# A minibinder against a phage gp6-like head-tail connector protein

The binder covers a patch of strands, loops and helix on a phage gp6-like head-tail connector protein from Sphingobacteriaceae, where nonpolar side chains lie beside acidic ones. All structures and binding effects here are computed, and none is measured.

Target sequence: MTTKEILKLYKIEMIIEQVNGYKIKNFIGGGDMEPFFSLAYATADTVDEDVIPAIQHFLNGNIPPIDPDLGGIGALATIYSDAVRFHNPYNGEIEQTIPLEHFKIIALAWRDFLLH

Starting 72-residue minibinder: MLEKLDRLFEEALEEARRDPPENRSPVRFVFRGRGVFAELVAEPTEDPELYIDQLIRSYLYVRRRIEEAEAQ

Here is the predicted structure of the unmutated complex.
């Protein structure tokens, strides 16, 4: 699937918003990916340094010594070799499961949007 | 609920512009009305622009969640 098709599948929009004279590149939709990218990983550097390497590590089939958990405010993700699973922070139940290849494409698209 | 959120955001933004948060405690806002749970968090930083960016992003996210909950 192309990047455009994957963004449409997850109903993701990457937009520029104006708030009180500030210009914000924002990530809308995608369920738990919205707070994950818009709040916790909202700079290209954090995506490149923290998110992409973790995804690639698990796509390569490596058994960690690295921490599979990513996130913060509003979203906690656990990375597995097959998927990323987002958990409800209050009851621990899985809210969303995303194939790891899709998650990589989305993360790269967000990083590129933040850069350009 | 949105009116209160908008007022809290404007006050927090004005305070951040006047008195940069370099050595302040994190600011946290929690909304638990109408089945919505969201938290505004802005961490202390040496970069005032990063602090303001985090505040705006938190505000926009919480505002969307309230709007979605009210549209059900």
């Amino acid at each position: 699937m192309t990047t455009k098709e994957i963004l449409k599948l997850y109903k993701i929009e990457m937009i520029i918003e104006q708030v009180n004279g500030y210009k914000i590149k924002n990530f809308i939709g995608g369920g738990d990916m919205e707070p994950f990218f818009s709040l916790a990983y909202a700079t290209a550097d954090t995506v490149d340094e923290d998110v992409i390497p973790a995804i690639q590590h698990f796509l390569n089939g490596n058994i960690p010594p690295i921490d599979p958990d990513l996130g913060g405010i509003g979203a906690l993700a656990t990375i597995y070799s097959d998927a990323v699973r987002f958990h409800n922070p209050y009851n621990g139940e899985i809210e969303q499961t995303i194939p790891l290849e899709h998650f990589k494409i989305i993360a790269l698209a967000w990083r590129d949007f933040l850069l350009h | 609920m949105l009116e209160k959120l908008d007022r809290l955001f404007e006050e927090a933004l004005e305070e951040a512009r006047r008195d940069p948060p370099e050595n302040r405690s994190p600011v946290r806002f929690v909304f638990r009305g109408r089945g919505v749970f969201a938290e505004l968090v802005a961490e202390p930083t040496e970069d005032p622009e990063l602090y303001i960016d985090q505040l705006i992003r938190s505000y926009l996210y919480v505002r969307r969640r309230i709007e979605e909950a009210e549209a059900q």

The binder's first helix lies against target Val19, Asn20 and Tyr22, its second helix runs across Ile24 toward Glu34, and its second strand meets Ile73 and Tyr90. Each variant is built on the baseline, the best design so far.

## The helices and the neighbouring strand

If L13D, F37Q and D53Y are tested together, the variant is expected to come out far behind the baseline. Binder Leu13, in the first helix, rests against target Asn20 and Tyr22, whereas aspartate only hydrogen-bonds to Asn20. Gln37 still meets target Tyr90 and Tyr53 leans on target Ile24, but these may not repay the lost nonpolar cover.

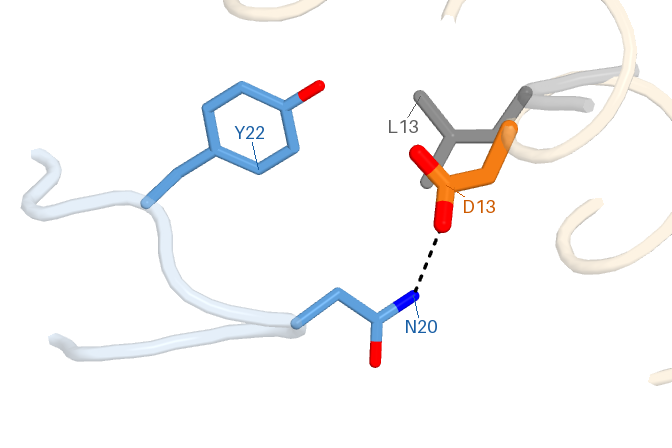
L13D beside target Asn20 and Tyr22, with the old side chain gray, the new one orange and target residues blue. In every panel, a dashed line is a polar contact in that particular model; some don't hold up in repeat predictions, and the text doesn't count them.

For E10Q, P20A and S58R, the predicted binding outlook is positive, and this variant becomes the baseline. Binder Gln10 keeps glutamate's hydrogen bond to target Asn20, Ala20 stays off the interface, and Arg58 grazes target Leu39 and Ile73. Binder Arg65 gains a salt bridge to target Glu34. A more positive binder may suit this acidic surface, though no substitution can be singled out.

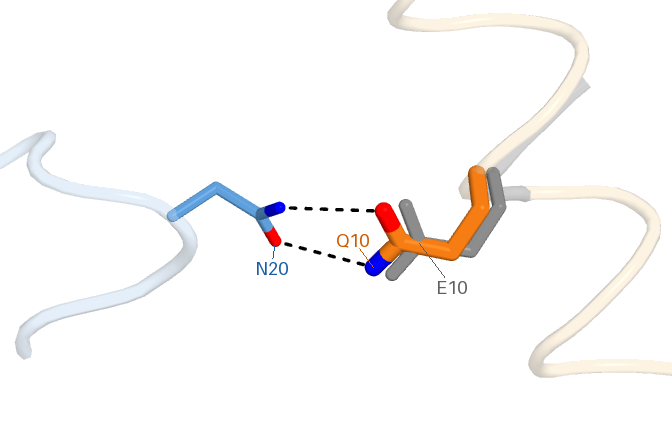
E10Q beside target Asn20.

Engineered into the baseline, L40I and R64S are predicted to loosen binding. Binder Arg64, in the second helix, pairs with target Glu17 and Glu34 and lies against Ile28, while short, uncharged serine only brushes Glu34. On the strand, Ile40 keeps target Ile73 but loses Leu39.

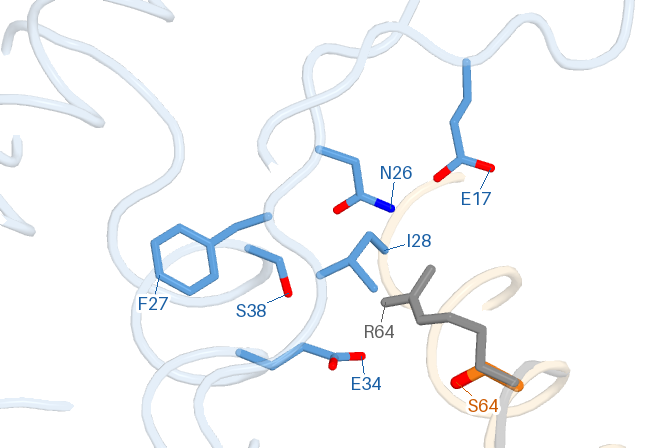
R64S with target Glu17, Ile28 and Glu34.

A variant with F37Y, L40M and R57K should finish far behind the baseline in predicted binding. Binder Arg57 rests on target Ile24 and Ala42 and hydrogen-bonds to the backbones of Lys25 and Ser38. Lysine keeps only Ile24 and Lys25, suggesting that charge cannot replace arginine's broad hydrogen-bonding tip. Met40 preserves leucine's contacts, while Tyr37 eases away from target Tyr90.

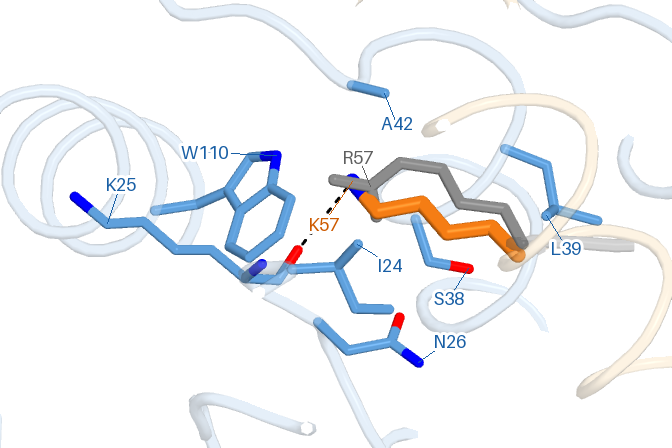
R57K with target Ile24, Lys25, Ser38 and Ala42.

## The face of the second helix

With L60K and R64Y, the computed outlook is strongly negative. The variant has no reliable placement on the target, so explanations rest on the baseline. There, binder Leu60 covers target Glu17 and Val19. Lysine would bring charge against the valine, and tyrosine cannot replace Arg64's salt bridges.

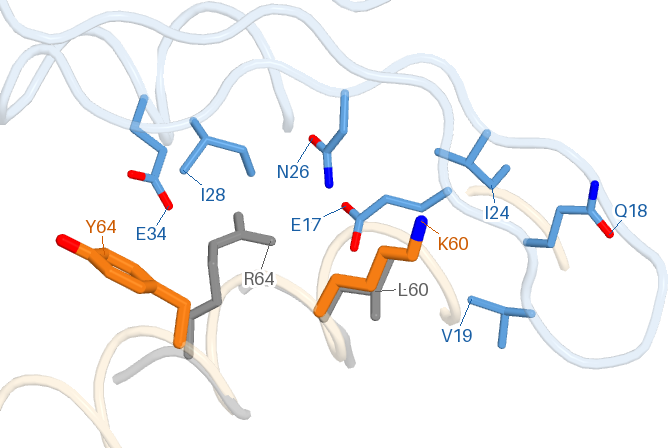
R64Y and L60K, laid onto the earlier pose, near target Glu17, Val19 and Glu34.

Added to the baseline, F37Y, R57I and R64E are expected to weaken binding sharply. No dependable complex emerges. Isoleucine cannot supply Arg57's side-chain hydrogen bonds, and binder Glu64 would face target Glu17 and Glu34 with a like charge.

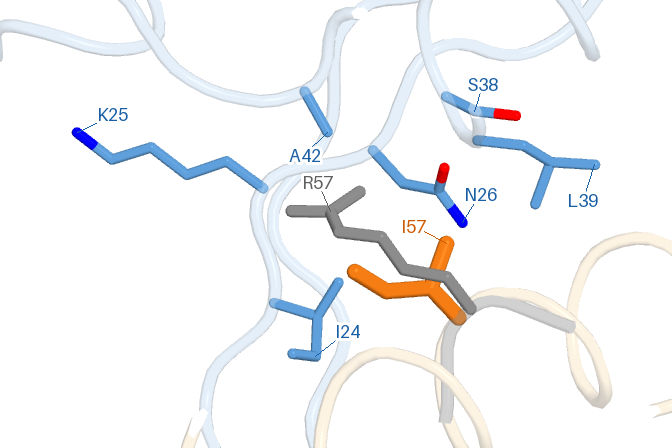
R57I, laid onto the earlier pose, near target Ile24, Lys25 and Ser38.

If R17V, I52V and L60A are combined, predicted binding falls behind the baseline. Binder Val17 gives up arginine's hydrogen bonds to target Asn20 and Tyr22, while Val52 still meets Tyr22. Ala60 keeps target Val19 but cannot reach Glu17, whose salt bridge with binder Arg64 also disappears. The smaller side chains probably fill the interface less well.

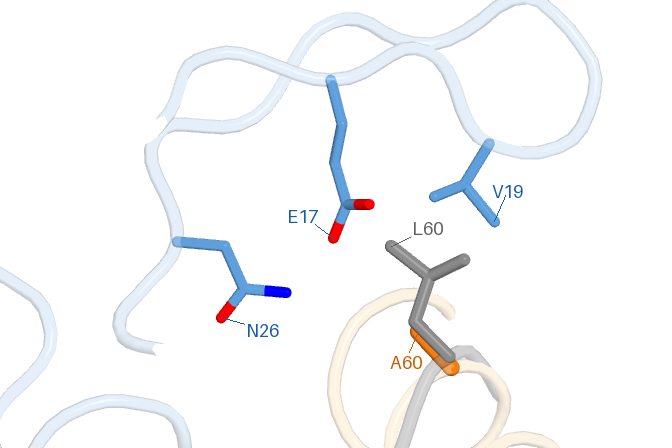
L60A with target Glu17 and Val19.

The modelled outlook for R57A, R58I and R65N is negative. Binder Ala57 only skims the target and loses arginine's bonds to its backbone, and Asn65 drops the salt bridge to target Glu34. Ile58 settles against target Ile73, apparently too little to compensate.

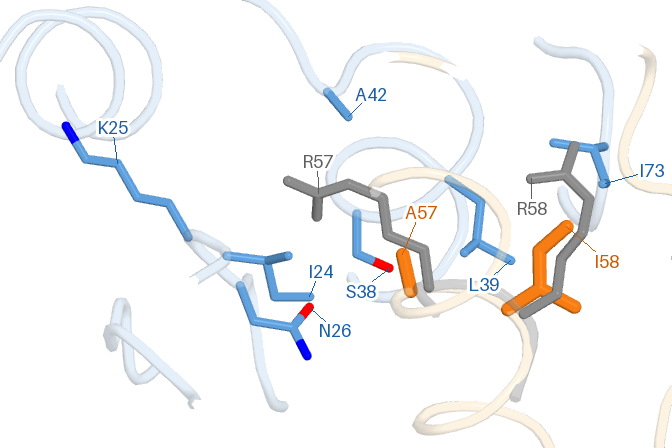
R57A and R58I with target Lys25, Ser38 and Ile73.

Built into the baseline, V41I, R64N and R65E are predicted to loosen binding greatly. None of the new side chains holds a steady target contact. Binder Val41 only brushes target Ile73, so the lost arginine salt bridges around target Glu34 are the likelier cause.

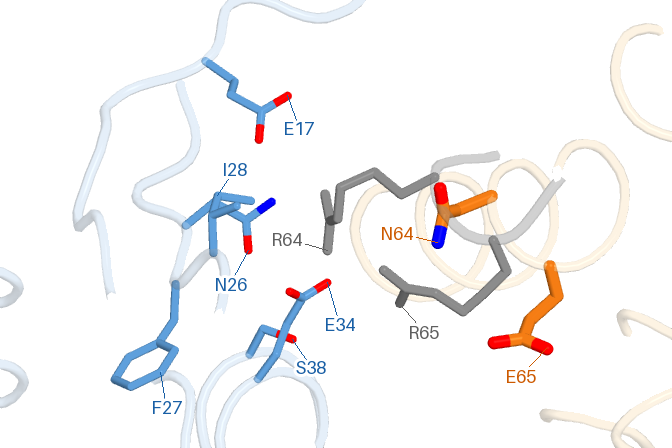
R64N and R65E near target Glu17 and Glu34.

## The binder's strands and the target's loops

Tested together, G33K and A38S should come out ahead in predicted binding, and the variant becomes the baseline. Where glycine made no steady contact, binder Lys33 forms a salt bridge with target Asp32 and hydrogen-bonds to the Gly74 backbone. Neighbouring binder Arg34 now pairs with target Glu95, and Ser38 grazes target Tyr90. The added charge pairing plausibly helps, though neither substitution is tested alone.

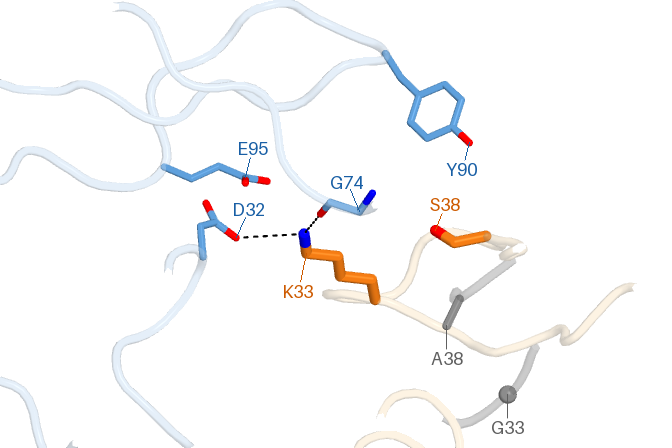
G33K and A38S with target Asp32, Gly74, Tyr90 and Glu95, the old binder laid onto the new pose.

For K33H, F37I and L60E, the predicted outlook is very poor. No trustworthy binding arrangement is found. Histidine is shorter than Lys33 and mostly neutral, a likely poorer partner for target Asp32. Binder Glu60 would put an acid beside target Glu17 and Val19.

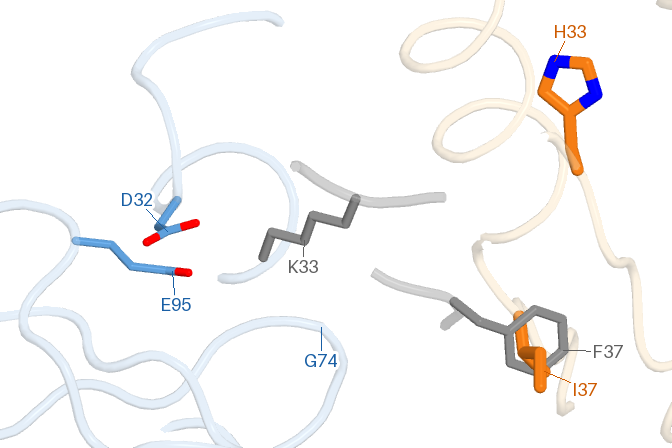
K33H and F37I, laid onto the earlier pose, near target Asp32, Gly74 and Glu95.

## The helices around target Tyr22 and Ile24

Introduced into the baseline, D53F and R57E are expected to weaken binding severely. The binder's position becomes uncertain. Binder Asp53 only skims target Ile24, so the more evident loss is Arg57, whose hydrogen bonds to the target backbone glutamate is ill suited to donate.

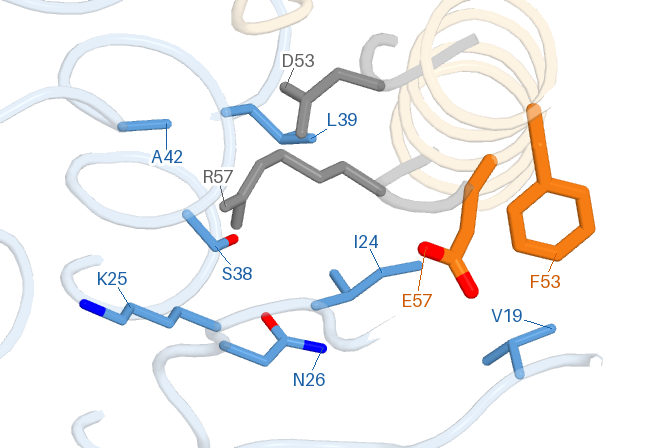
R57E and D53F with target Ile24, Lys25 and Ser38.

If E14A, R17V and E49D are tested, predicted binding stays about level, and the baseline is retained. Binder positions 14 and 49 have no steady target contact before or after. Val17 again loses the hydrogen bonds to target Asn20 and Tyr22, and binder Lys33 loses its bond to target Gly74. These bonds seem dispensable here, hinting that the earlier R17V variant suffered from I52V or L60A.

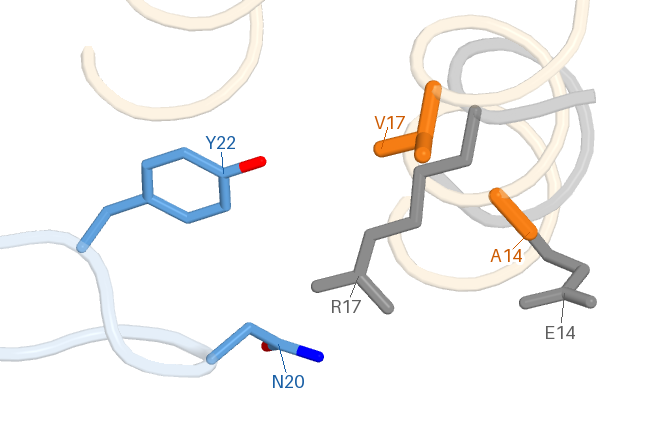
R17V and E14A near target Asn20 and Tyr22.

The computed outlook for V36I and I56T is strongly negative. Binder Ile56, in the second helix, nestles among target Val19, Tyr22 and Ile24. Smaller, polar threonine loses Tyr22, and binder Gln10 and Leu13 lose their hold as well, suggesting that Ile56 helps seat both helices. Ile36 gives up only a faint touch on target Tyr90.

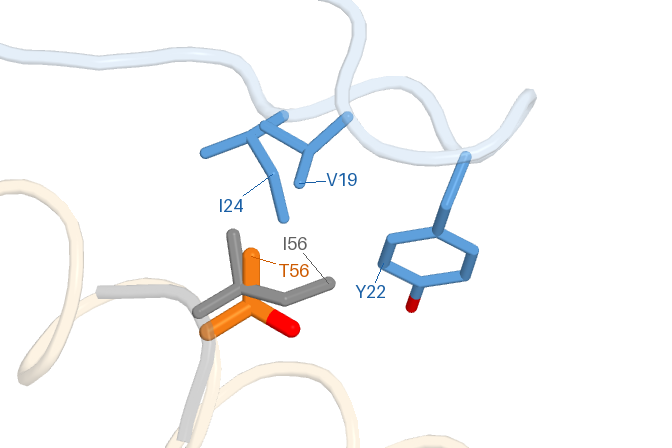
I56T with target Val19, Tyr22 and Ile24.

Engineered into the baseline, K33R, R57E and L60Y are predicted to loosen binding drastically. The complex has no convincing geometry. Binder position 33 stays positive, but Glu57 again removes arginine's backbone bonds, and Tyr60 may crowd target Glu17 and Val19.

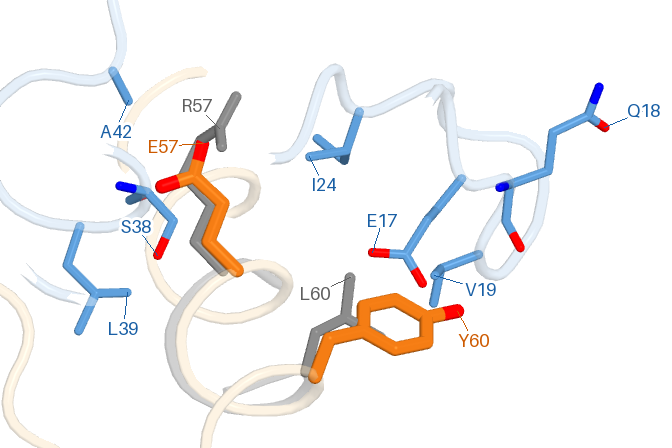
R57E and L60Y, laid onto the earlier pose, near target Glu17, Val19, Lys25 and Ser38.

A variant with R17K, R57H and R64T is expected to land far behind the baseline. It too lacks a reliable placement. Since binder position 17 tolerates valine in one variant, suspicion falls on His57, probably too short to span target Lys25 and Ser38, and on uncharged Thr64.

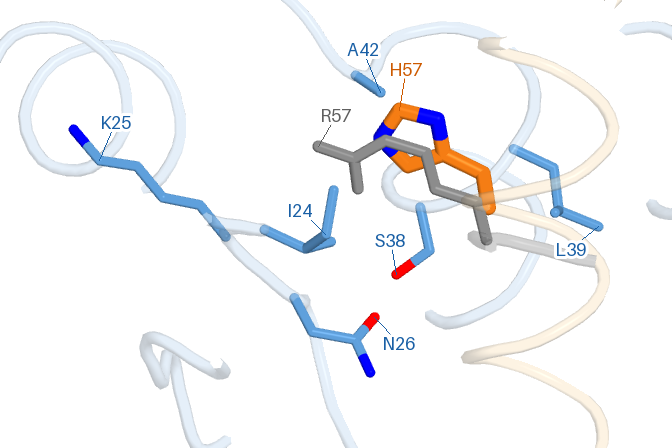
R57H with target Ile24, Lys25 and Ser38.

## What this target wants from a binder

The best design carries E10Q, P20A, S58R, G33K and A38S. It is predicted to bind better than the start, with a confidently modelled interface.

Final sequence: MLEKLDRLFQEALEEARRDAPENRSPVRFVFRKRGVFSELVAEPTEDPELYIDQLIRRYLYVRRRIEEAEAQ

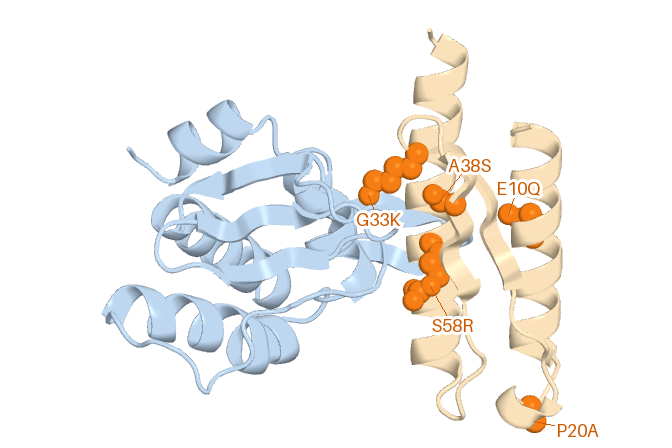
The final complex, with the target pale blue, the binder pale orange and side chains that differ from the start as orange spheres.

Substitutions always come in groups, so individual roles are inferred. The predictions favor nonpolar side chains at binder Leu13, Ile56 and Leu60, covering target Val19, Tyr22 and Ile24. Binder Tyr61 lies against target Glu34, Pro35 and Leu39 but is never varied.

They also favor arginine at binder position 57, reaching the target backbone at Lys25 and Ser38; every variant replacing it fares worse, even with lysine. Long, positive side chains suit the acidic rim, with binder Arg64 and Arg65 facing target Glu17 and Glu34, and binder Lys33 and Arg34 facing target Asp32 and Glu95. Binder Arg17 appears more negotiable.

The predictions argue against shrinking the nonpolar side chains or making them polar, against removing the arginines at binder positions 57, 64 and 65, and against placing acids opposite the target's own.